The binder, a 93-residue minibinder, covers a patch of a GH18 domain-containing protein from Bacteroidota. This surface combines an exposed strand edge, neighbouring loops and one face of a helix, with both hydrophobic and polar side chains.

Target sequence: MFPDTFIALNPDKDYKPTSADSVQLYVTQLPSKPYHEIGILYISTKTNRYDAGVVNQNLAILKKVAAKHGADAIIRLDVTDFNIKGVAVSWE

Starting binder sequence: NLIKIEPILKKLAQSSSKRNAWLVLYIFAMFNNLVKRIIKKKDDDDDDDDDDDKKFEKKALKKFIKDLQKMKKNFAPPDQNIISQVISILESN

Co-folded model of the target and the binder:
């Protein structure tokens, strides 16, 4: 399994990179403003996936990958034993 | 003190929606990871000095809360509110 993966949902479109710091994560609710899905994100969890410092590192990586591909936010965030996954979105 | 926090966090997760429960349970797993490290240190150290144990426990909890404050900033406001509720519980107990 590759450690970091972005699967583009619109491969013919090229999105201008955004800022990792501006990417917002959504777990409990979907965004209230219009958005479209641009890709699916997977990153490998490191050892000690429940260590708070490691969690913060993993979230930073997730936001960097999302921003590189033009995301404004990540929705449907989910953590498995081996991966953190989510759906990268861009505001309309 | 740490034993008291576990049932409070479990009740918060039970009263939440499915997505809210997921976030609270994940933070609870992070908290349990902290508790396991604290128990491991006590078991490895046969020293009777309760003051040293309390200092380690207090420092570890303070660091965990700091890490949660940092984690919170990544999320949209509704999720930040949930994380803040967990932090408030930890700071109150």
């Amino acid at each position: 399994m590759f450690p970091d993966t972005f699967i583009a949902l619109n491969p013919d479109k090229d999105y201008k990179p955004t800022s990792a710091d501006s990417v917002q994560l959504y777990v409990t609710q979907l965004p209230s403003k219009p958005y479209h899905e641009i890709g699916i994100l997977y990153i490998s969890t490191k050892t000690n996936r429940y260590d708070a410092g490691v969690v913060n590192q993993n979230l930073a990586i997730l936001k960097k990958v999302a921003a590189k591909h033009g995301a404004d936010a990540i929705i449907r965030l989910d953590v498995t034993d081996f991966n953190i996954k989510g759906v990268a979105v861009s505001w309309e | 003190n740490l034993i008291k926090i576990e049932p409070i966090l479990k009740k918060l997760a039970q009263s939440s929606s499915k997505r809210n429960a997921w976030l609270v349970l994940y933070i609870f797993a992070m908290f349990n990871n902290l508790v396991k490290r604290i128990i491991k240190k006590k078991d490895d150290d046969d020293d009777d000095d309760d003051d040293d144990d309390k200092k380690f426990e207090k420092k570890a909890l303070k660091k965990f809360i700091k890490d949660l404050q940092k984690m919170k900033k990544n999320f949209a406001p509704p999720d930040q509110n949930i994380i803040s509720q967990v932090i408030s519980i930890l700071e109150s107990n």

All structures and effects described here come from a structure prediction model, and real binding may differ. Each mutant is built on and compared with the baseline, the best design up to that point.

## Mutant 1

What happens with Y26L in the binder's second helix and F75M in the loop after its third?

Prediction: The pair is expected to reduce affinity. Binder L26 still meets target Y50 and V79, but loses tyrosine's contact with V55 and its hydrogen bond to the R49 backbone. Binder M75 reaches target L25 and V27, whereas phenylalanine also reached L59 and L77. Thinner packing at both sites may add up. The baseline stays.

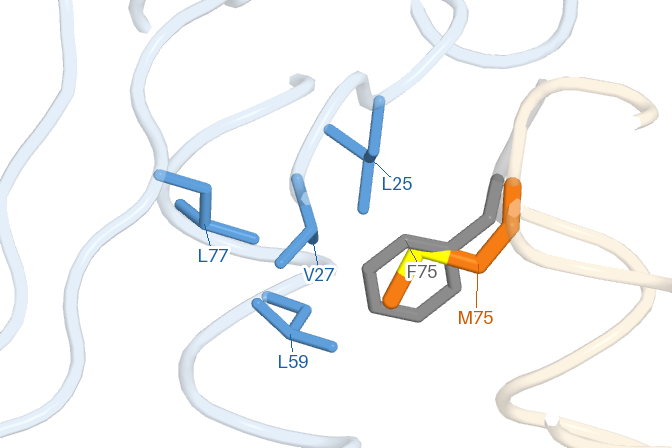
Binder F75M, with the old side chain gray, the new one orange, and target L25, V27, L59 and L77 blue. These views use one predicted model apiece and draw its polar contacts as dashes; only those that persist from model to model count as bonds in the text.

## Mutant 2

How does the binder take R19W in helix 2 and M71P in helix 3?

Prediction: Affinity is expected to fall sharply, and no reliable bound arrangement emerges. Binder R19 had hydrogen-bonded to the backbone of target V27 and L77, and the M71 backbone to target N56. Tryptophan cannot copy arginine's bonding and proline disrupts helices, so either could be responsible.

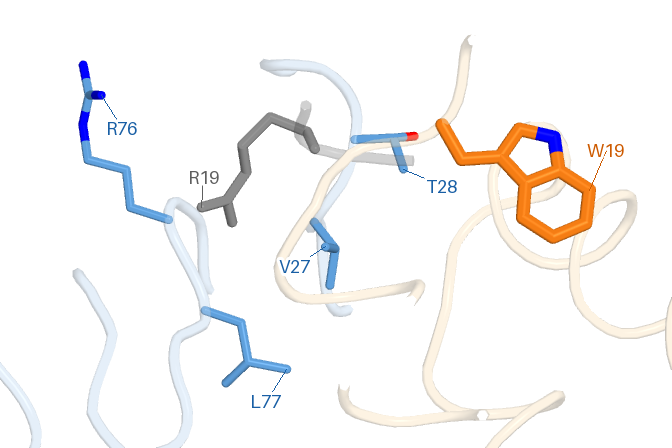
Binder R19W, laid onto the earlier design's pose, near target V27, T28, R76 and L77.

## Mutant 3

What if F75M comes with D47I, in a binder loop?

Prediction: Expected affinity is about the same, so the baseline stays. Binder position 47 makes no lasting target contact with either side chain. Binder M75 again misses target L59 and L77, suggesting that a flexible hydrophobic residue can be tolerated here despite its lesser coverage.

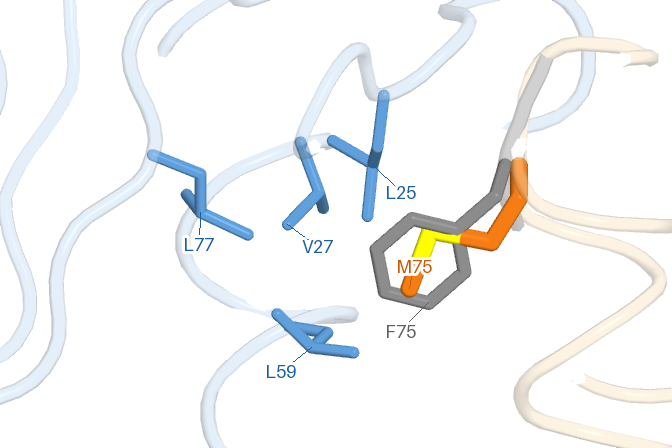
Binder F75M beside target L25, V27, L59 and L77.

## Mutant 4

What do W22L and A29R, both in helix 2, do?

Prediction: They are expected to enhance affinity, and both enter the baseline. Binder W22 lay against target V27, D78 and V79, while leucine only grazes V27. Binder R29 rests on target Y50, as alanine did, and L23 now meets target T28. Arginine's long side chain can suit an aromatic face, but several contacts disappear too, and the gain cannot be assigned to either edit.

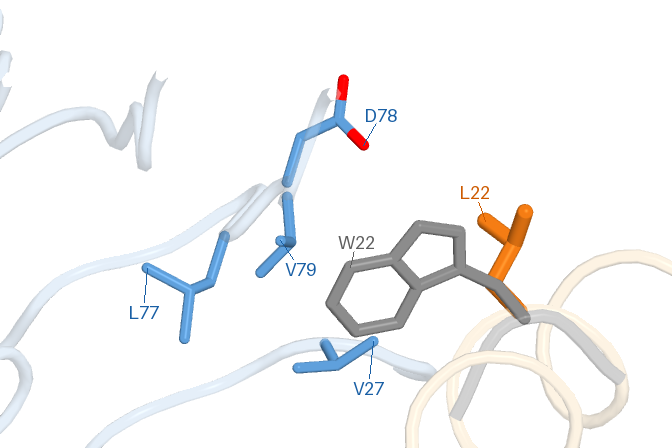
Binder W22L near target V27, L77, D78 and V79.

## Mutant 5

How do L23I in helix 2 and N74E at the end of helix 3 fare?

Prediction: A large drop in affinity is expected. Binder residue 23 shifts from target T28 to V27. Binder E74 keeps the backbone pairing with target L25 and exchanges a hydrogen bond to K63 for a salt bridge, while binder K70 leaves target N56. These modest changes do not explain so large a loss.

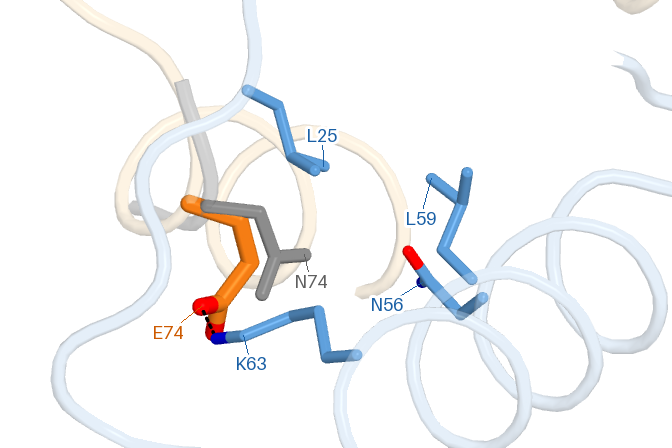
Binder N74E with target L25, N56, L59 and K63.

## Mutant 6

What follows from R19V together with N74G?

Prediction: This mutant is expected to reduce affinity. Binder V19 removes a positive charge near target R76 and contacts T28 and Q29. Binder G74 still pairs with the target L25 backbone, but has no side chain to rest on L25 or bond to K63. That loss, or glycine's flexibility, may outweigh any relief of repulsion.

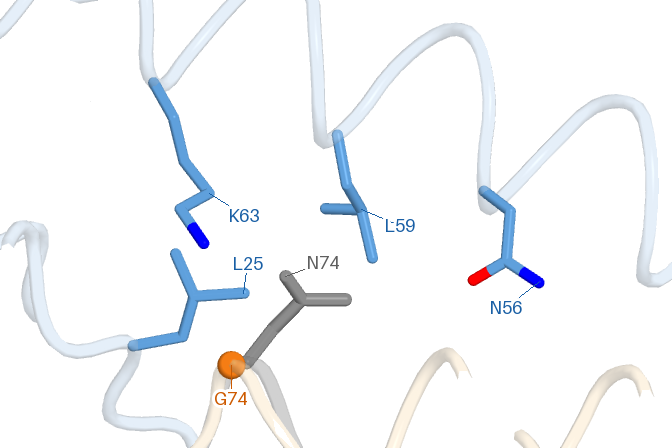
Binder N74G with target L25, N56, L59 and K63.

## Mutant 7

And R19I with its neighbour N20S?

Prediction: Weaker binding is expected. Binder I19 stays on target T28, but S20 hardly reaches it and L23 loses it. Poorer coverage of this threonine is a plausible cause.

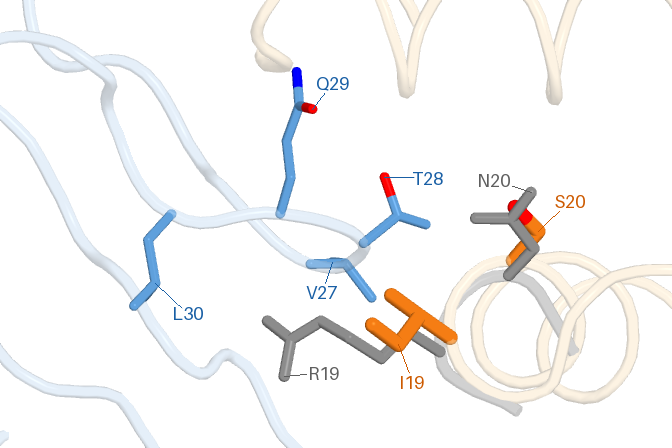
Binder R19I and N20S near target V27, T28, Q29 and L30.

## Mutant 8

What is the effect of R19M plus D67N in helix 3?

Prediction: The edits are expected to reduce affinity. Binder M19 remains against target T28, and N67 keeps aspartate's contact with target A52 and its backbone hydrogen bond to N56. Two charges are gone, but the contacts offer no clear explanation.

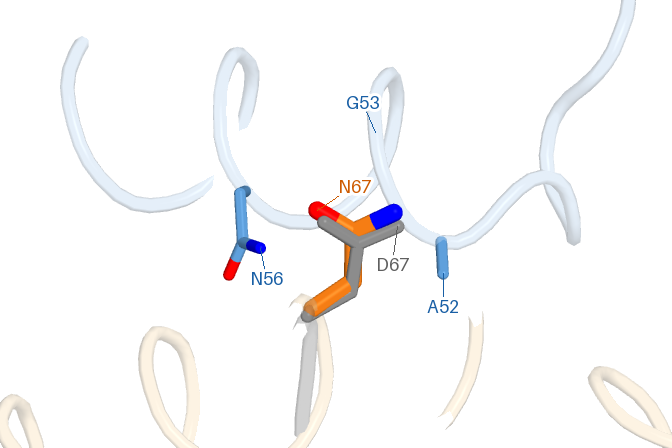
Binder D67N beside target A52, G53 and N56.

## Mutant 9

What comes of A76K and P78E, where a binder loop leads into helix 4?

Prediction: Expected affinity drops steeply. Binder K76 still touches target Y26 but loses alanine's backbone pairing with L25. Binder E78 only brushes target Q29, where proline sat snugly, and binder L23 and I82 leave target T28. The segment seems to lose its fit along the strand edge.

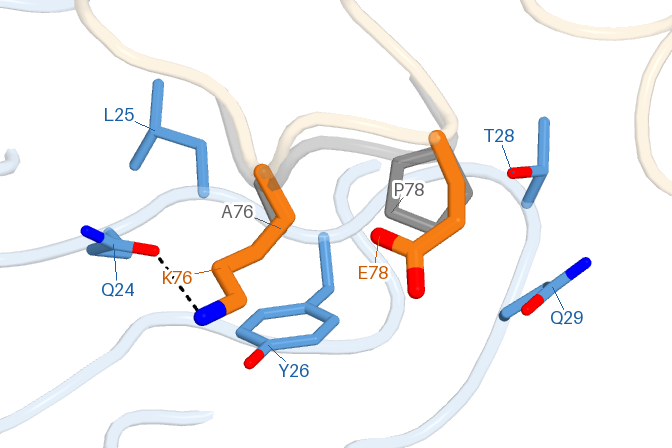
Binder A76K and P78E along target Q24, L25, Y26, T28 and Q29.

## Mutant 10

How does R19Q with F75I compare?

Prediction: It is expected to reduce affinity greatly. Binder Q19 only skims target T28 and Q29. Binder I75 hardly meets target L25 and V27 and misses L59 and L77, while binder N74 loses its backbone pairing with L25. Isoleucine branches close to the backbone and may fit here less well than phenylalanine or methionine.

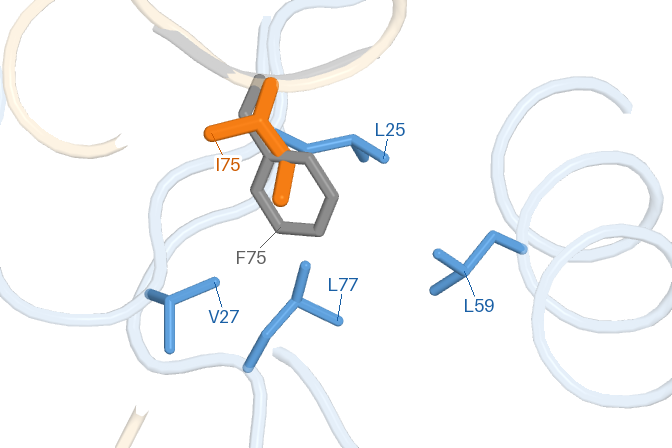
Binder F75I facing target L25, V27, L59 and L77.

## Mutant 11

What about R19K and M30I, both in helix 2?

Prediction: Much weaker binding is expected. Binder K19 keeps contact with target T28. Binder I30 meets target Y50 and A52 but falls short of V55, which methionine reached. Target D51 also loses its salt bridge to binder R37 and lies near the like-charged binder D67, which may add to the cost.

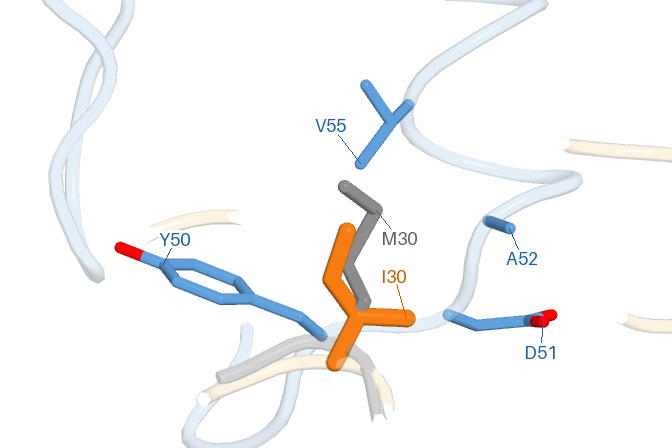
Binder M30I near target Y50, D51, A52 and V55.

## Mutant 12

What do P78S and D79Q change in helix 4?

Prediction: Little change in affinity is expected, and the baseline stays. Binder S78 hydrogen-bonds to target Q29 where proline packed against it. Binder D79 bonded to target V27 and T28, whereas glutamine bonds to the L25 and V27 backbone and rests on Y26. One polar network appears to substitute for another.

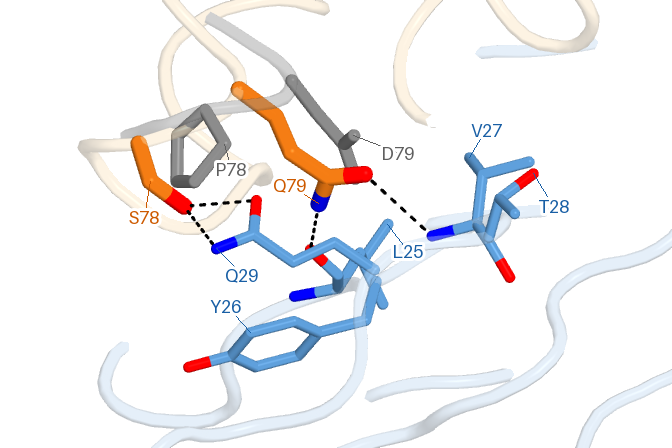
Binder P78S and D79Q along target L25, Y26, V27, T28 and Q29.

## Mutant 13

How do the adjacent edits R29Q and M30L fare?

Prediction: They are expected to reduce affinity. Binder Q29 stays on target Y50 and adds a hydrogen bond to it. However, binder L30 cannot match methionine's reach to target V55, and binder Y26 loses V55 too. As with isoleucine at 30, uncovering this valine may be costly.

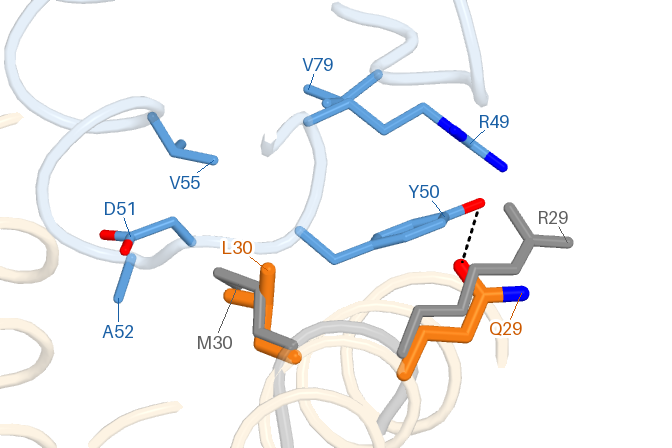
Binder R29Q and M30L near target R49, Y50, D51, A52, V55 and V79.

## Mutant 14

What happens when Y26L is paired with N33A in helix 2?

Prediction: This combination is expected to enhance affinity and becomes the baseline. Binder L26 keeps target Y50 and V79 but gives up V55, which binder M30 still covers. Binder A33 touches target Y50 as asparagine did, and M71 gains target L59. Leucine and alanine both favor helices, which may help. Since Y26L also appeared in mutant 1, its partners evidently matter.

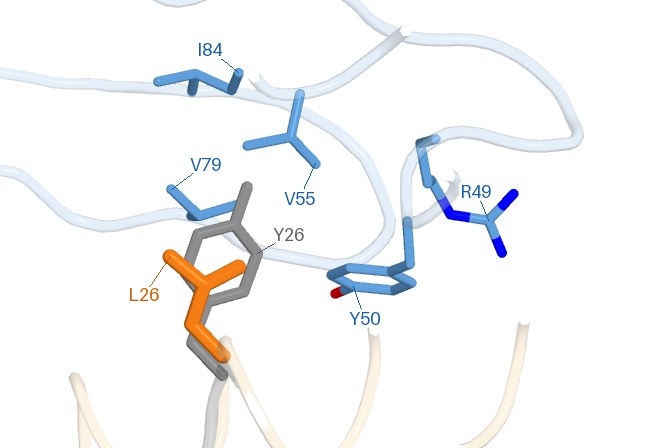
Binder Y26L among target R49, Y50, V55, V79 and I84.

## Mutant 15

What results from M30S and M71R?

Prediction: A severe loss of affinity is expected, and the model cannot place the binder with confidence. Binder M30 covered target Y50, A52 and V55, and M71 lay on target L59. A small polar residue and a charged one probably suit these hydrophobic sites poorly.

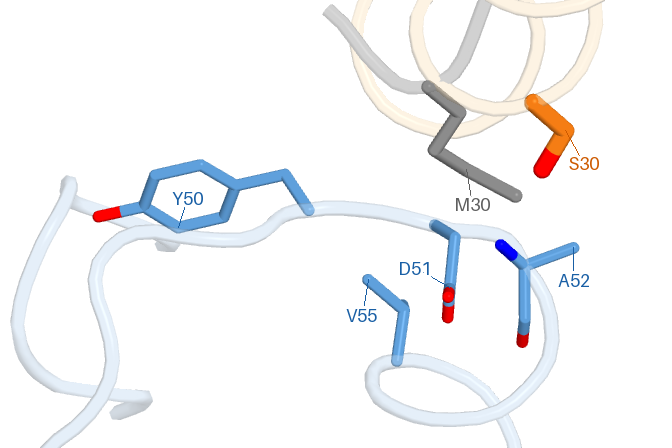
Binder M30S with target Y50, D51, A52 and V55.

## Mutant 16

What do F64I in helix 3 and P77G in helix 4 do?

Prediction: Expected affinity is far lower. Binder I64 loses phenylalanine's contact with target A52, and G77 loses proline's faint touch on target Q24. Binder L26 and M30 also leave target Y50. Such spreading losses hint that one or both original residues support the binder's shape.

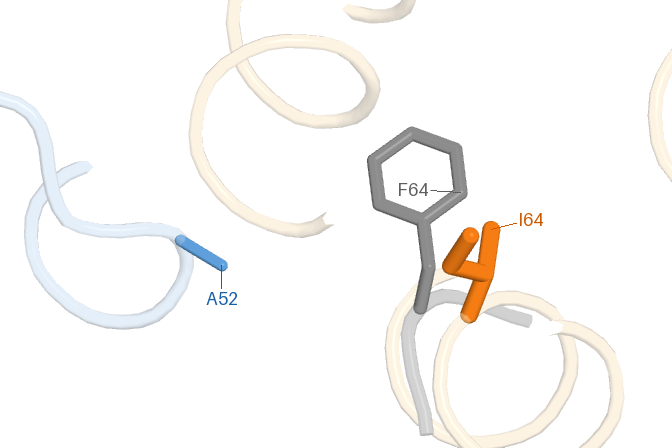
Binder F64I near target A52.

## Mutant 17

How does the design respond to R19G and F75R?

Prediction: The pair is expected to reduce affinity drastically, leaving no dependable pose. Glycine removes the binder side chain that bonded to the target V27 backbone and touched T28. Arginine at binder 75 would bring a charge into the hydrophobic cluster of target L25, V27, L59 and L77. Either could undo the fit.

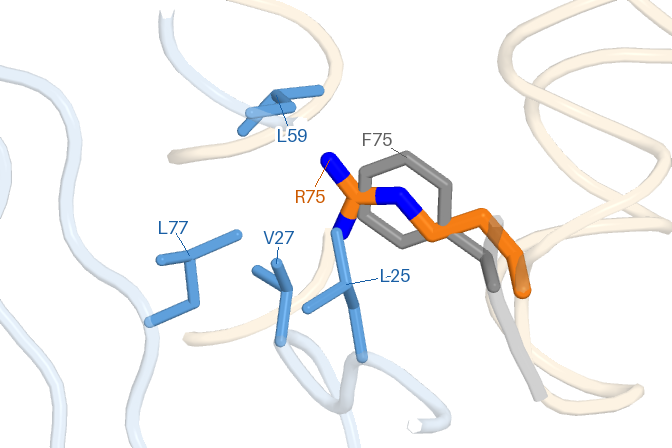
Binder F75R, laid onto the earlier design's pose, facing target L25, V27, L59 and L77.

## Mutant 18

What about A13I in helix 1 and S17N in the following loop?

Prediction: These edits are expected to enhance affinity, and both join the baseline. Neither binder position holds a target contact before or after, so the interface does not explain the gain. An effect on the binder's own fold is possible.

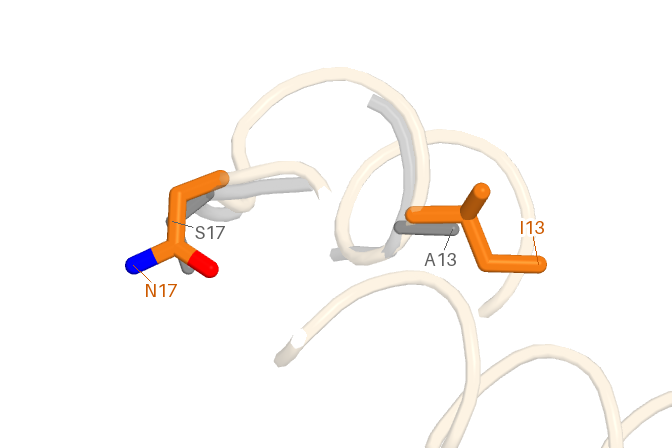
Binder A13I and S17N, with no target residue close enough to draw.

## Mutant 19

What is the effect of N20E with M71F?

Prediction: Affinity is expected to hold roughly steady, so the baseline stays. Binder E20 touches target T28 as asparagine did. Binder F71 keeps target L59 and adds V55, while binder N74 no longer packs against target K63. Position 71 appears to accept another large hydrophobic side chain.

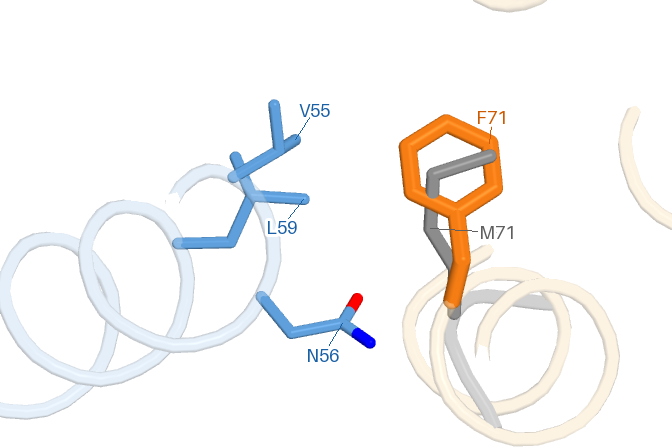
Binder M71F beside target V55, N56 and L59.

## What the target wants

The best design overall is mutant 18, carrying A13I, S17N, W22L, Y26L, A29R and N33A. Its interface is modelled with confidence, and its expected affinity is far above that of the start.

Final binder sequence: NLIKIEPILKKLIQSSNKRNALLVLLIFRMFNALVKRIIKKKDDDDDDDDDDDKKFEKKALKKFIKDLQKMKKNFAPPDQNIISQVISILESN

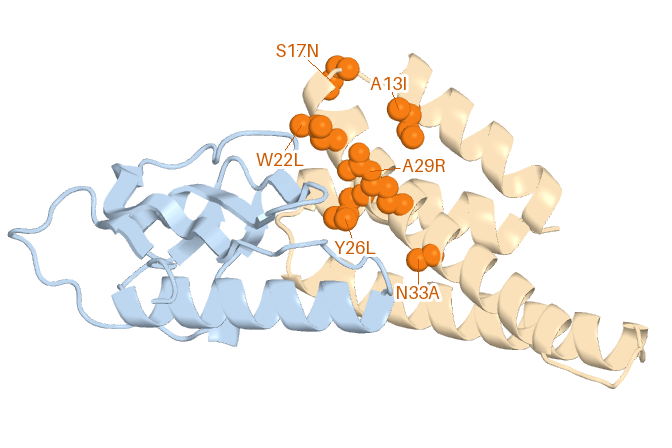
The final complex, with the target pale blue, the binder pale orange, and side chains that differ from the start as orange spheres.

Because edits came in pairs, individual preferences remain inferences. The predictions favor hydrophobic side chains with reach: phenylalanine at binder 75 against target L25, V27, L59 and L77, methionine at 30 against target Y50, A52 and V55, and methionine or phenylalanine at 71 against target L59. Around target Y50, they favor binder L26, R29 and A33, with F64 kept nearby on target A52.

Along the strand edge and adjoining loop, they favor binder N74 and A76 pairing with the target L25 backbone, and a hydrogen-bonding side chain at 79. Binder R19 is worth keeping by target V27 and T28, since every mutant replacing it fared worse.

The predictions argue against arginine at binder 71 or 75, shorter side chains at 30, isoleucine at 75, and proline or glycine substitutions in the interface helices. They do not consistently reward extra contacts, so a new salt bridge or hydrogen bond is not enough reason to keep an edit.